Designing an antibody Fv against PqqD

The target is PqqD from Alphaproteobacteria, a small peptide chaperone in pyrroloquinoline quinone biosynthesis. Its site spans a helical surface and neighbouring strands and loops, with both hydrophobic and charged side chains.

Target sequence: MTAQAPIGSDSKPRLPRGVRLKYDETRGEWLLLAPERVIKLDSIAVEILKRCDGNAGFDAIVDDLVAQFSAERGRVETDVRALLGELAAKRMVDL

Starting Fv: VH: EVQLQESGPSLVKPSQTLSLTCSVTGDSIILAAQSWIRKFPGNKLEYMGYISLFIRPSYHPSLKSRISITRDTSKNQYYLQLNSVTTEDTATYYCASYDSYVWGAGTTVTVSS VL: DIVLTQSPATLSVTPGDSVSLSCRASQSIDNALHWYQQKSHESPRLLIKYAFKLVSGIPSRFSGSGSGTDFTLSINSVETEDFGMYFCQQSSGEIYTFGGGTKLEIK

Folding the sequences together gives this model.
Amino acid sequence: MTAQAPIGSDSKPRLPRGVRLKYDETRGEWLLLAPERVIKLDSIAVEILKRCDGNAGFDAIVDDLVAQFSAERGRVETDVRALLGELAAKRMVDL
Amino acid sequence: EVQLQESGPSLVKPSQTLSLTCSVTGDSIILAAQSWIRKFPGNKLEYMGYISLFIRPSYHPSLKSRISITRDTSKNQYYLQLNSVTTEDTATYYCASYDSYVWGAGTTVTVSS
Amino acid sequence: DIVLTQSPATLSVTPGDSVSLSCRASQSIDNALHWYQQKSHESPRLLIKYAFKLVSGIPSRFSGSGSGTDFTLSINSVETEDFGMYFCQQSSGEIYTFGGGTKLEIK
């Protein structure tokens, strides 16, 4: 199991070249597509990744999700960090 | 290959709290929602609830006042807590993940004096 | 809650027979209906997702059809390994529910 990489408050996550979010209209579900794999995404994971545009910092992404979902900031930060860390280990997110 | 394994007590007394753990190997639980399902004597299945990222867990309405589903991604585990159990909670409890493609083997819990 | 009614409760058949199992929803669930098999002493196994999509590794003798409220699981030429319980499950509502099951048994 890969150790979680630290994500600085000003880290600007993005999808690397060749990695895309795609909505499957036929099945009504989101996919994270890469050259070597496809991951079916939980709907909340999609909301996190939509904000990973290379411009928003980590804390800004967390703050926006807290506001949009009326969620506890500690929980949002923990889950965003875990998801982005896991996807970065799979080379599906650049931190 | 993703594998799930339930653990916890096989006998719980009425009015106590049932606590079960689902341990996941083979990939991170952060990638998919996690759920608990139980099978009663008589082969009836009940979807107890699920947990996803930071959003409140979703629970069966009949259990909402006494169920809690939580997780710890650092341990790659998720948990079921069912308070104030009665003999009607006697069942085989399954954890499931990855849109129910992957199930644990199940653990049978008897609620009896 | 969306109630799923499965019929018949029991099907007794001879290997080689073709059978159909019914699942009816109390309200429209579009195609959000999934089929599971559970053999004795095993965990449930997902067979069909979204009414008709055969899960990888499941034999092609299994197929699903239907939409809205009426759904069918078909098994062409039942084999001895197919006996056991079959459950439908819906994922349209706020909480998922299962049908009561159909037992497929040897005649």
């Amino acid at each position: 199991m890969t150790a979680q990489a630290p994500i600085g408050s000003d880290s600007k996550p993005r999808l690397p070249r060749g990695v895309r979010l795609k909505y499957d209209e036929t099945r009504g579900e989101w996919l994270l597509l890469a050259p070597e794999r496809v991951i079916k995404l939980d709907s909340i994971a999609v909301e996190i990744l939509k904000r990973c545009d290379g411009n928003a910092g980590f804390d800004a992404i967390v703050d926006d999700l807290v506001a949009q979902f009326s969620a506890e900031r500690g929980r949002v930060e923990t889950d965003v960090r875990a998801l982005l860390g896991e996807l970065a280990a799979k080379r599906m997110v650049d931190l | 290959e993703v594998q799930l394994q339930e653990s916890g007590p096989s006998l719980v007394k009425p009015s106590q709290t049932l606590s079960l753990t689902c341990s996941v190997t083979g990939d991170s639980i952060i990638l998919a929602a996690q759920s608990w399902i139980r099978k009663f004597p008589g082969n009836k299945l009940e979807y107890m609830g699920y947990i996803s990222l930071f959003i409140r867990p979703s629970y069966h309405p009949s259990l909402k006042s006494r169920i809690s589903i939580t997780r710890d991604t650092s341990k790659n585990q998720y948990y079921l807590q069912l308070n104030s159990v009665t003999t009607e909670d006697t069942a085989t409890y399954y954890c499931a993940s990855y849109d129910s493609y992957v199930w644990g083997a199940g653990t049978t819990v008897t609620v009896s004096s | 809650d969306i109630v799923l009614t499965q019929s018949p409760a029991t099907l007794s058949v001879t290997p080689g027979d073709s059978v159909s199992l019914s699942c009816r929803a109390s309200q429209s669930i579009d195609n959000a209906l999934h089929w599971y098999q559970q053999k004795s002493h095993e965990s449930p196994r997902l067979l069909i997702k979204y009414a008709f999509k055969l899960v990888s590794g499941i034999p092609s003798r299994f197929s699903g059809s239907g939409s809205g409220t009426d759904f069918t699981l078909s098994i062409n030429s039942v084999e001895t390994e197919d006996f056991g319980m079959y459950f439908c499950q819906q994922s349209s509502g706020e909480i998922y529910t299962f049908g009561g099951g159909t037992k497929l048994e040897i005649k």

Every structure and binding effect described here comes from computation, and none has been measured. Numbering is sequential along each chain. Antibody residues carry the label VH or VL, and unlabelled residues belong to PqqD. Each mutant is built on and compared with the current lead, initially the starting Fv.

We begin with VH D27N/L31N in CDR-H1. VH Asp27 forms a salt bridge with Lys90 while lying near the like-charged Glu86, and VH Leu31 rests against Glu86 and Leu87. The pair is predicted to diminish binding sharply. No reliable pose emerges, but losing a salt bridge and a hydrophobic contact plausibly outweighs any relief of repulsion.

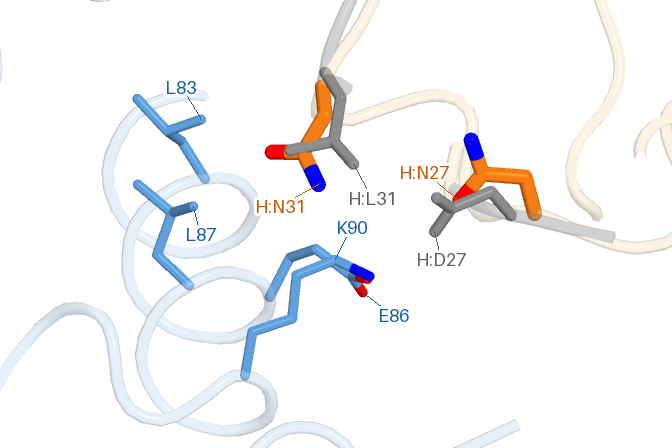
VH D27N/L31N overlaid on the lead's pose, with old side chains gray, new ones orange, and target Leu83, Glu86, Leu87 and Lys90 blue. Dashes in these pictures mark polar contacts in a single prediction; only those that persist from model to model count as bonds in the text.

VH L31I/D99K alters the same leucine along with VH Asp99 of CDR-H3, the salt-bridge partner of Lys40. The predicted effect is strongly negative, and the binding geometry is uncertain. Charge reversal may turn attraction into repulsion, while isoleucine, branched close to the backbone, may fit differently from leucine.

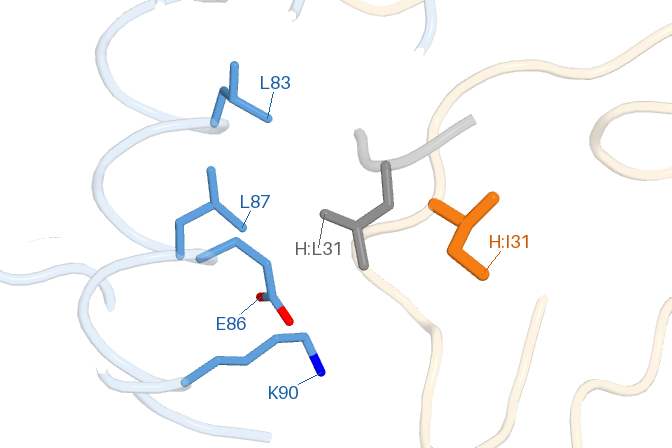
VH L31I overlaid on the lead's pose near Leu83, Glu86 and Leu87.

In VH S28T/I30L, the outgoing serine touches Glu86, and the isoleucine lies against Ala82, Leu83 and Glu86. This mutant underperforms in silico. Both edits are conservative, and without a dependable pose the contacts cannot explain the loss.

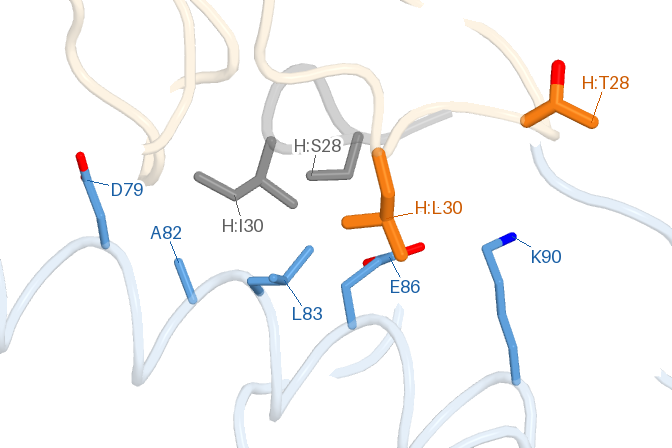
VH S28T/I30L overlaid on the lead's pose near Ala82, Leu83 and Glu86.

VH L31R/L53N/D99S replaces the leucine beside Leu87, the aspartate paired with Lys40, and VH Leu53 of CDR-H2, which contacts Ile44, Ala45 and Asp79. Together the edits are predicted to destabilize the complex severely. The Fv cannot be placed with confidence, perhaps because hydrophobic packing and a charge pair are given up at once.

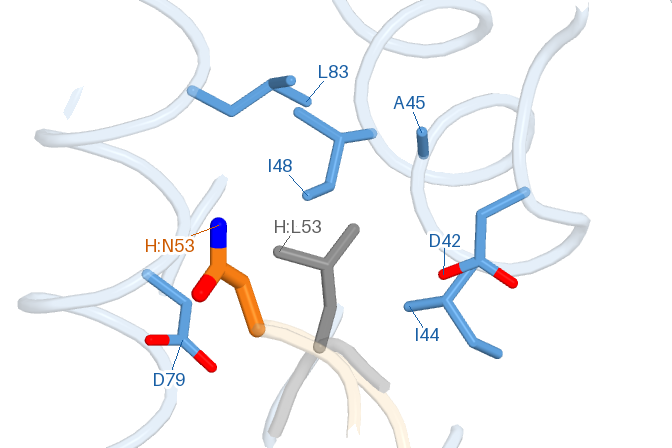
VH L53N overlaid on the lead's pose near Ile44, Ala45 and Asp79.

VH L31F/F54I/D99E again changes the residues facing Leu87 and Lys40. It also replaces VH Phe54 of CDR-H2, which sits among Ile44, Ile48, Leu65, Phe69, Arg75, Val76 and Asp79. The combination is predicted to boost binding and becomes the current lead.

VH Phe31 now reaches Ile39, Leu41, Leu83 and Lys90 as well as Glu86 and Leu87. Its backbone hydrogen-bonds to that of Asp42, and the backbone of VH Ala33 also bonds to Asp42. The smaller VH Ile54 retains Ile44, Leu65, Phe69, Val76 and a backbone hydrogen bond to Asp79, while VH Glu99 loses the salt bridge and only grazes Gly28. The new ring filling a hydrophobic space between strand and helix is a plausible cause, although no edit is isolated.

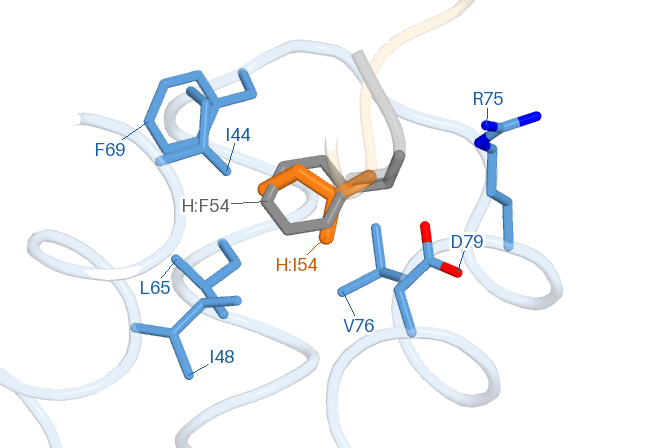
VH F54I among Ile44, Leu65, Phe69 and Val76.

Next, VH L53A is combined with VL K49Y/L54H. VH Leu53 still meets Ile44, Ala45 and Asp79, the framework residue VL Lys49 hydrogen-bonds to the Arg27 backbone, and VL Leu54 of CDR-L2 brushes Thr26. The mutant underperforms badly in silico and has no trustworthy pose. Alanine may leave a gap against the helices, and the VL hydrogen bond may be lost too.

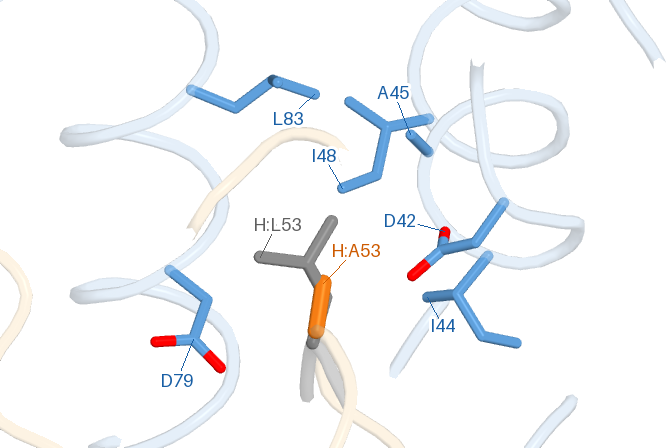
VH L53A near Ile44, Ala45 and Asp79.

VH F31H changes only the ring lodged among Ile39, Leu41, Leu83 and Leu87. Its predicted effect is strongly negative. The new contacts are unresolved, but here the loss belongs to one position. Histidine is also aromatic, so its greater polarity and smaller size probably suit these aliphatic neighbours poorly.

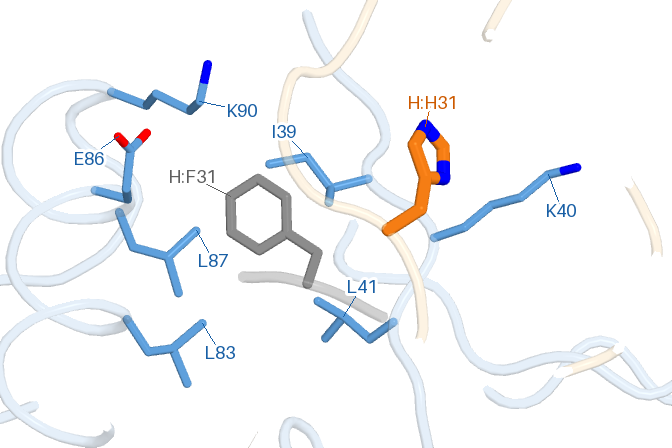
VH F31H overlaid on the lead's pose near Ile39, Leu41, Leu83 and Leu87.

VH I54T/I55P edits adjacent CDR-H2 isoleucines, the first contacting Ile44, Leu65, Phe69 and Val76, the second Phe69. This is predicted to destabilize the complex greatly, leaving no clear pose. Threonine brings a hydroxyl to a nonpolar patch, and proline restricts the backbone, so either could be responsible.

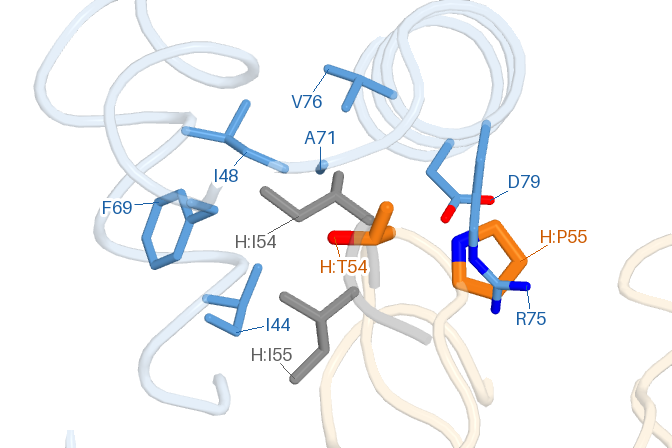
VH I54T/I55P overlaid on the lead's pose near Ile44, Phe69 and Val76.

With VH F31V/I55E, the ring between Leu41 and Leu87 becomes valine, and the isoleucine on Phe69 becomes glutamate. Binding is predicted to diminish steeply. No pose is dependable, but valine is probably too short to span the space that phenylalanine fills. The glutamate's share cannot be separated here.

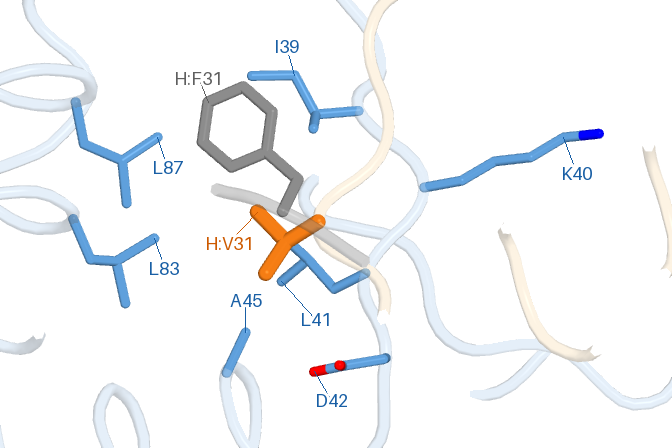
VH F31V overlaid on the lead's pose near Ile39, Leu41 and Leu87.

VH F31W with VL S56E enlarges that same ring and replaces a CDR-L2 serine lying against Arg27. In silico, the mutant underperforms by a wide margin, and its placement is uncertain. Tryptophan may be too bulky for the space, though the VL edit could also contribute.

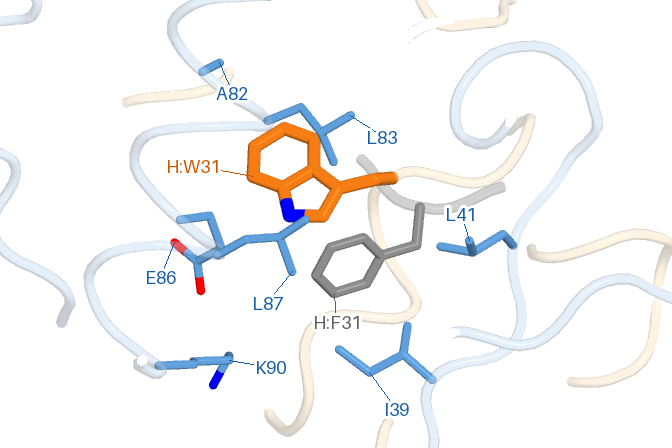
VH F31W near Ile39, Leu41, Leu83 and Leu87.

VH S28G/L53F/I55L replaces the serine beside Glu86, the leucine against Ile44, Ala45 and Asp79, and the isoleucine on Phe69. The trio is predicted to diminish binding greatly, and no convincing pose results. Phenylalanine may crowd the helices, or glycine may loosen CDR-H1.

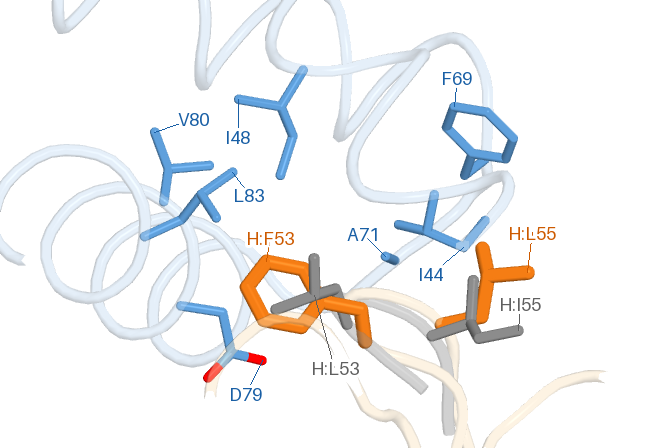
VH L53F/I55L near Ile44, Ile48, Phe69, Asp79 and Leu83.

VH I30L now appears alone, replacing the isoleucine against Ala82, Leu83 and Glu86. It outperforms the current lead in silico and is carried forward. Leucine keeps Ala82 and Leu83, and its neighbours shift: VH Ala32 meets Asp42, VH Leu53 trades Ile44 for Leu83, VH Ile54 trades Leu65 for Ile48, and VH Ser52 loses its hydrogen bond to Asp42. The gain may come from this repacking. The earlier loss with VH S28T/I30L could therefore reflect the threonine or the different background.

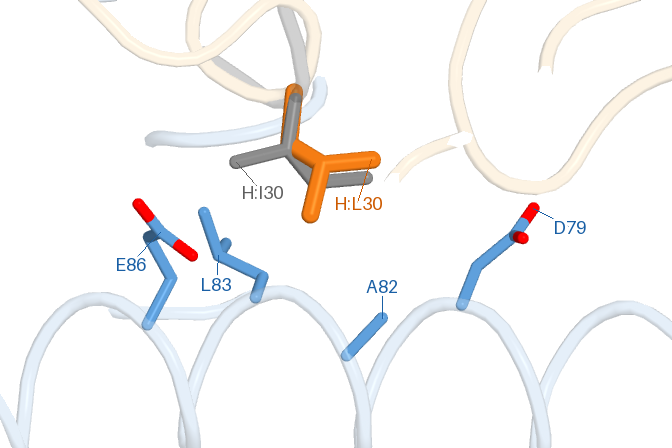
VH I30L beside Ala82, Leu83 and Glu86.

VH A32K/A33K/S52Y enlarges three small residues around Asp42. VH Ala32 rests against it, VH Ala33 bonds to it through the backbone, and VH Ser52 skims it along with Ile44 and Asp79. The predicted effect is strongly negative.

VH Lys32 gains a salt bridge with Asp42 and touches Lys40, while VH Lys33 keeps the backbone bond. VH Tyr52 lies against Asp42 and Ile44, with hydrogen bonds to Ile44 and Arg75. Elsewhere, VH Phe31 loses Lys90, and VL Lys49 loses its Arg27 hydrogen bond and a salt bridge with Glu29. The added bulk may shift the Fv, costing more than the local contacts repay.

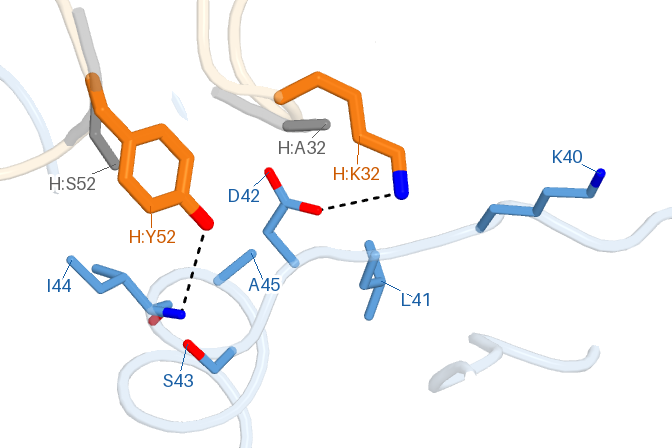
VH A32K/S52Y near Lys40, Asp42 and Ile44.

VH A32Q/S52R revisits the alanine resting on Asp42 and the serine skimming it. The pair is predicted to stabilize the complex and becomes the current lead. VH Gln32 lies along Lys40 and Leu41 and hydrogen-bonds to the Lys40 backbone, while VH Arg52 rests on Ile44. VH Ser28 gains a hydrogen bond to Glu86, VH Leu30 reaches Glu86, and VL Lys49 settles against Arg27. These side chains probably add contact without unseating the rest, though their shares are unknown.

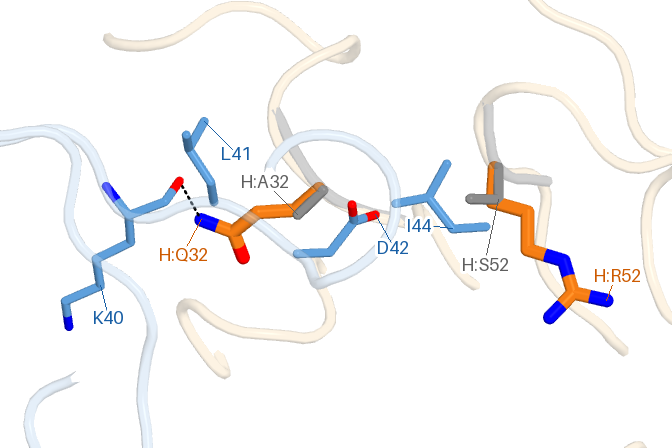
VH A32Q/S52R near Lys40, Leu41, Asp42 and Ile44.

VL K53I replaces a CDR-L2 lysine that hydrogen-bonds to the Glu25 backbone. The predicted effect is neutral, so the current lead stays. Isoleucine leans on Arg27 instead, perhaps an even exchange of a hydrogen bond for packing.

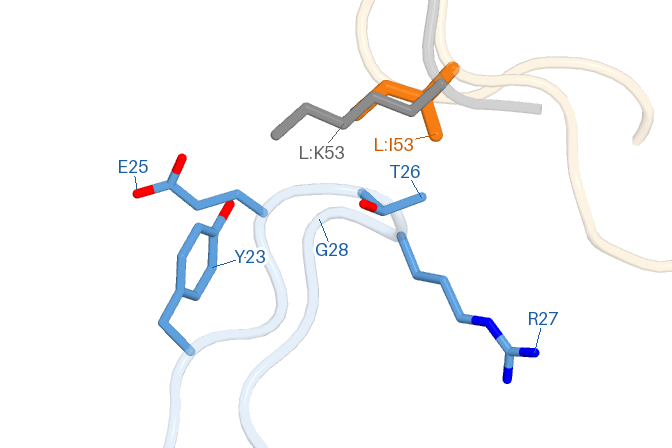
VL K53I near Glu25, Thr26 and Arg27.

In VH I55E/R56W, the outgoing isoleucine contacts Ile44 and Phe69 and bonds through its backbone to Arg75, which the arginine only grazes. Predicted binding is essentially unchanged, and the edits are not kept. VH Glu55 retains Ile44 and VH Trp56 lies against Arg75, but VH Ser28 and VH Leu30 lose their links to Glu86. Gains and losses may cancel. Glutamate's tolerance here hints that valine drove the loss with VH F31V/I55E.

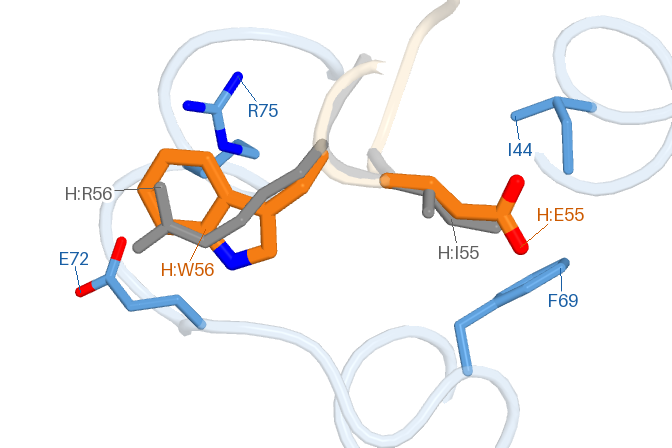
VH I55E/R56W near Ile44, Phe69 and Arg75.

The best design overall carries VH I30L/L31F/A32Q/S52R/F54I/D99E, with VL unchanged. It far outperforms the starting Fv in silico, and its interface is predicted with confidence.

Final Fv: VH: EVQLQESGPSLVKPSQTLSLTCSVTGDSILFQAQSWIRKFPGNKLEYMGYIRLIIRPSYHPSLKSRISITRDTSKNQYYLQLNSVTTEDTATYYCASYESYVWGAGTTVTVSS VL: DIVLTQSPATLSVTPGDSVSLSCRASQSIDNALHWYQQKSHESPRLLIKYAFKLVSGIPSRFSGSGSGTDFTLSINSVETEDFGMYFCQQSSGEIYTFGGGTKLEIK

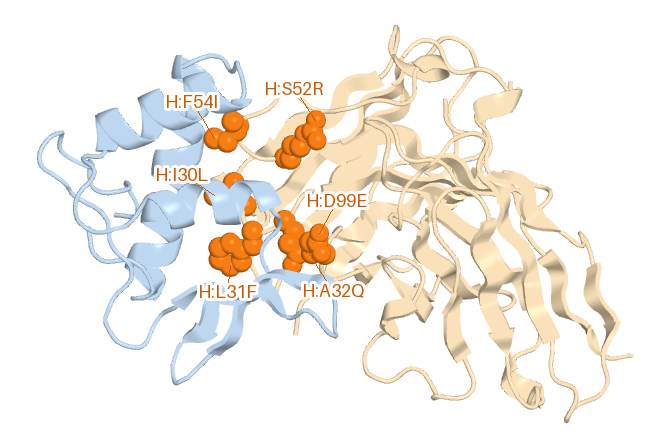
The final complex, with PqqD pale blue, the Fv pale orange, and side chains that differ from the start as orange spheres.

The predictions favor an interface carried by CDR-H1 and CDR-H2, with closely fitted hydrophobic side chains. VH Phe31 sits among Ile39, Leu41, Leu83 and Leu87, and VH Leu30 covers Ala82 and Leu83. Medium aliphatic residues suit CDR-H2, with VH Leu53 against Ala45 and Leu83, and VH Ile54 among Ile44, Ile48, Phe69 and Val76. VH Gln32 and VH Arg52 are favored as a pair.

Polar contacts surround this core: backbone hydrogen bonds to Asp42 and Asp79, VH Ser28 bonded to Glu86, and salt bridges from VH Arg71 to Asp79 and VL Lys49 to Glu29. VL position 53 and VH positions 55 and 56 appear to allow some variation, and the Lys40 salt bridge seems dispensable.

The predictions clearly disfavor histidine at VH position 31. Less directly, through combined edits, they argue against other polar, smaller or larger residues there, departures from leucine at VH position 53, threonine with proline at VH positions 54 and 55, and crowding Asp42 with two lysines and a tyrosine.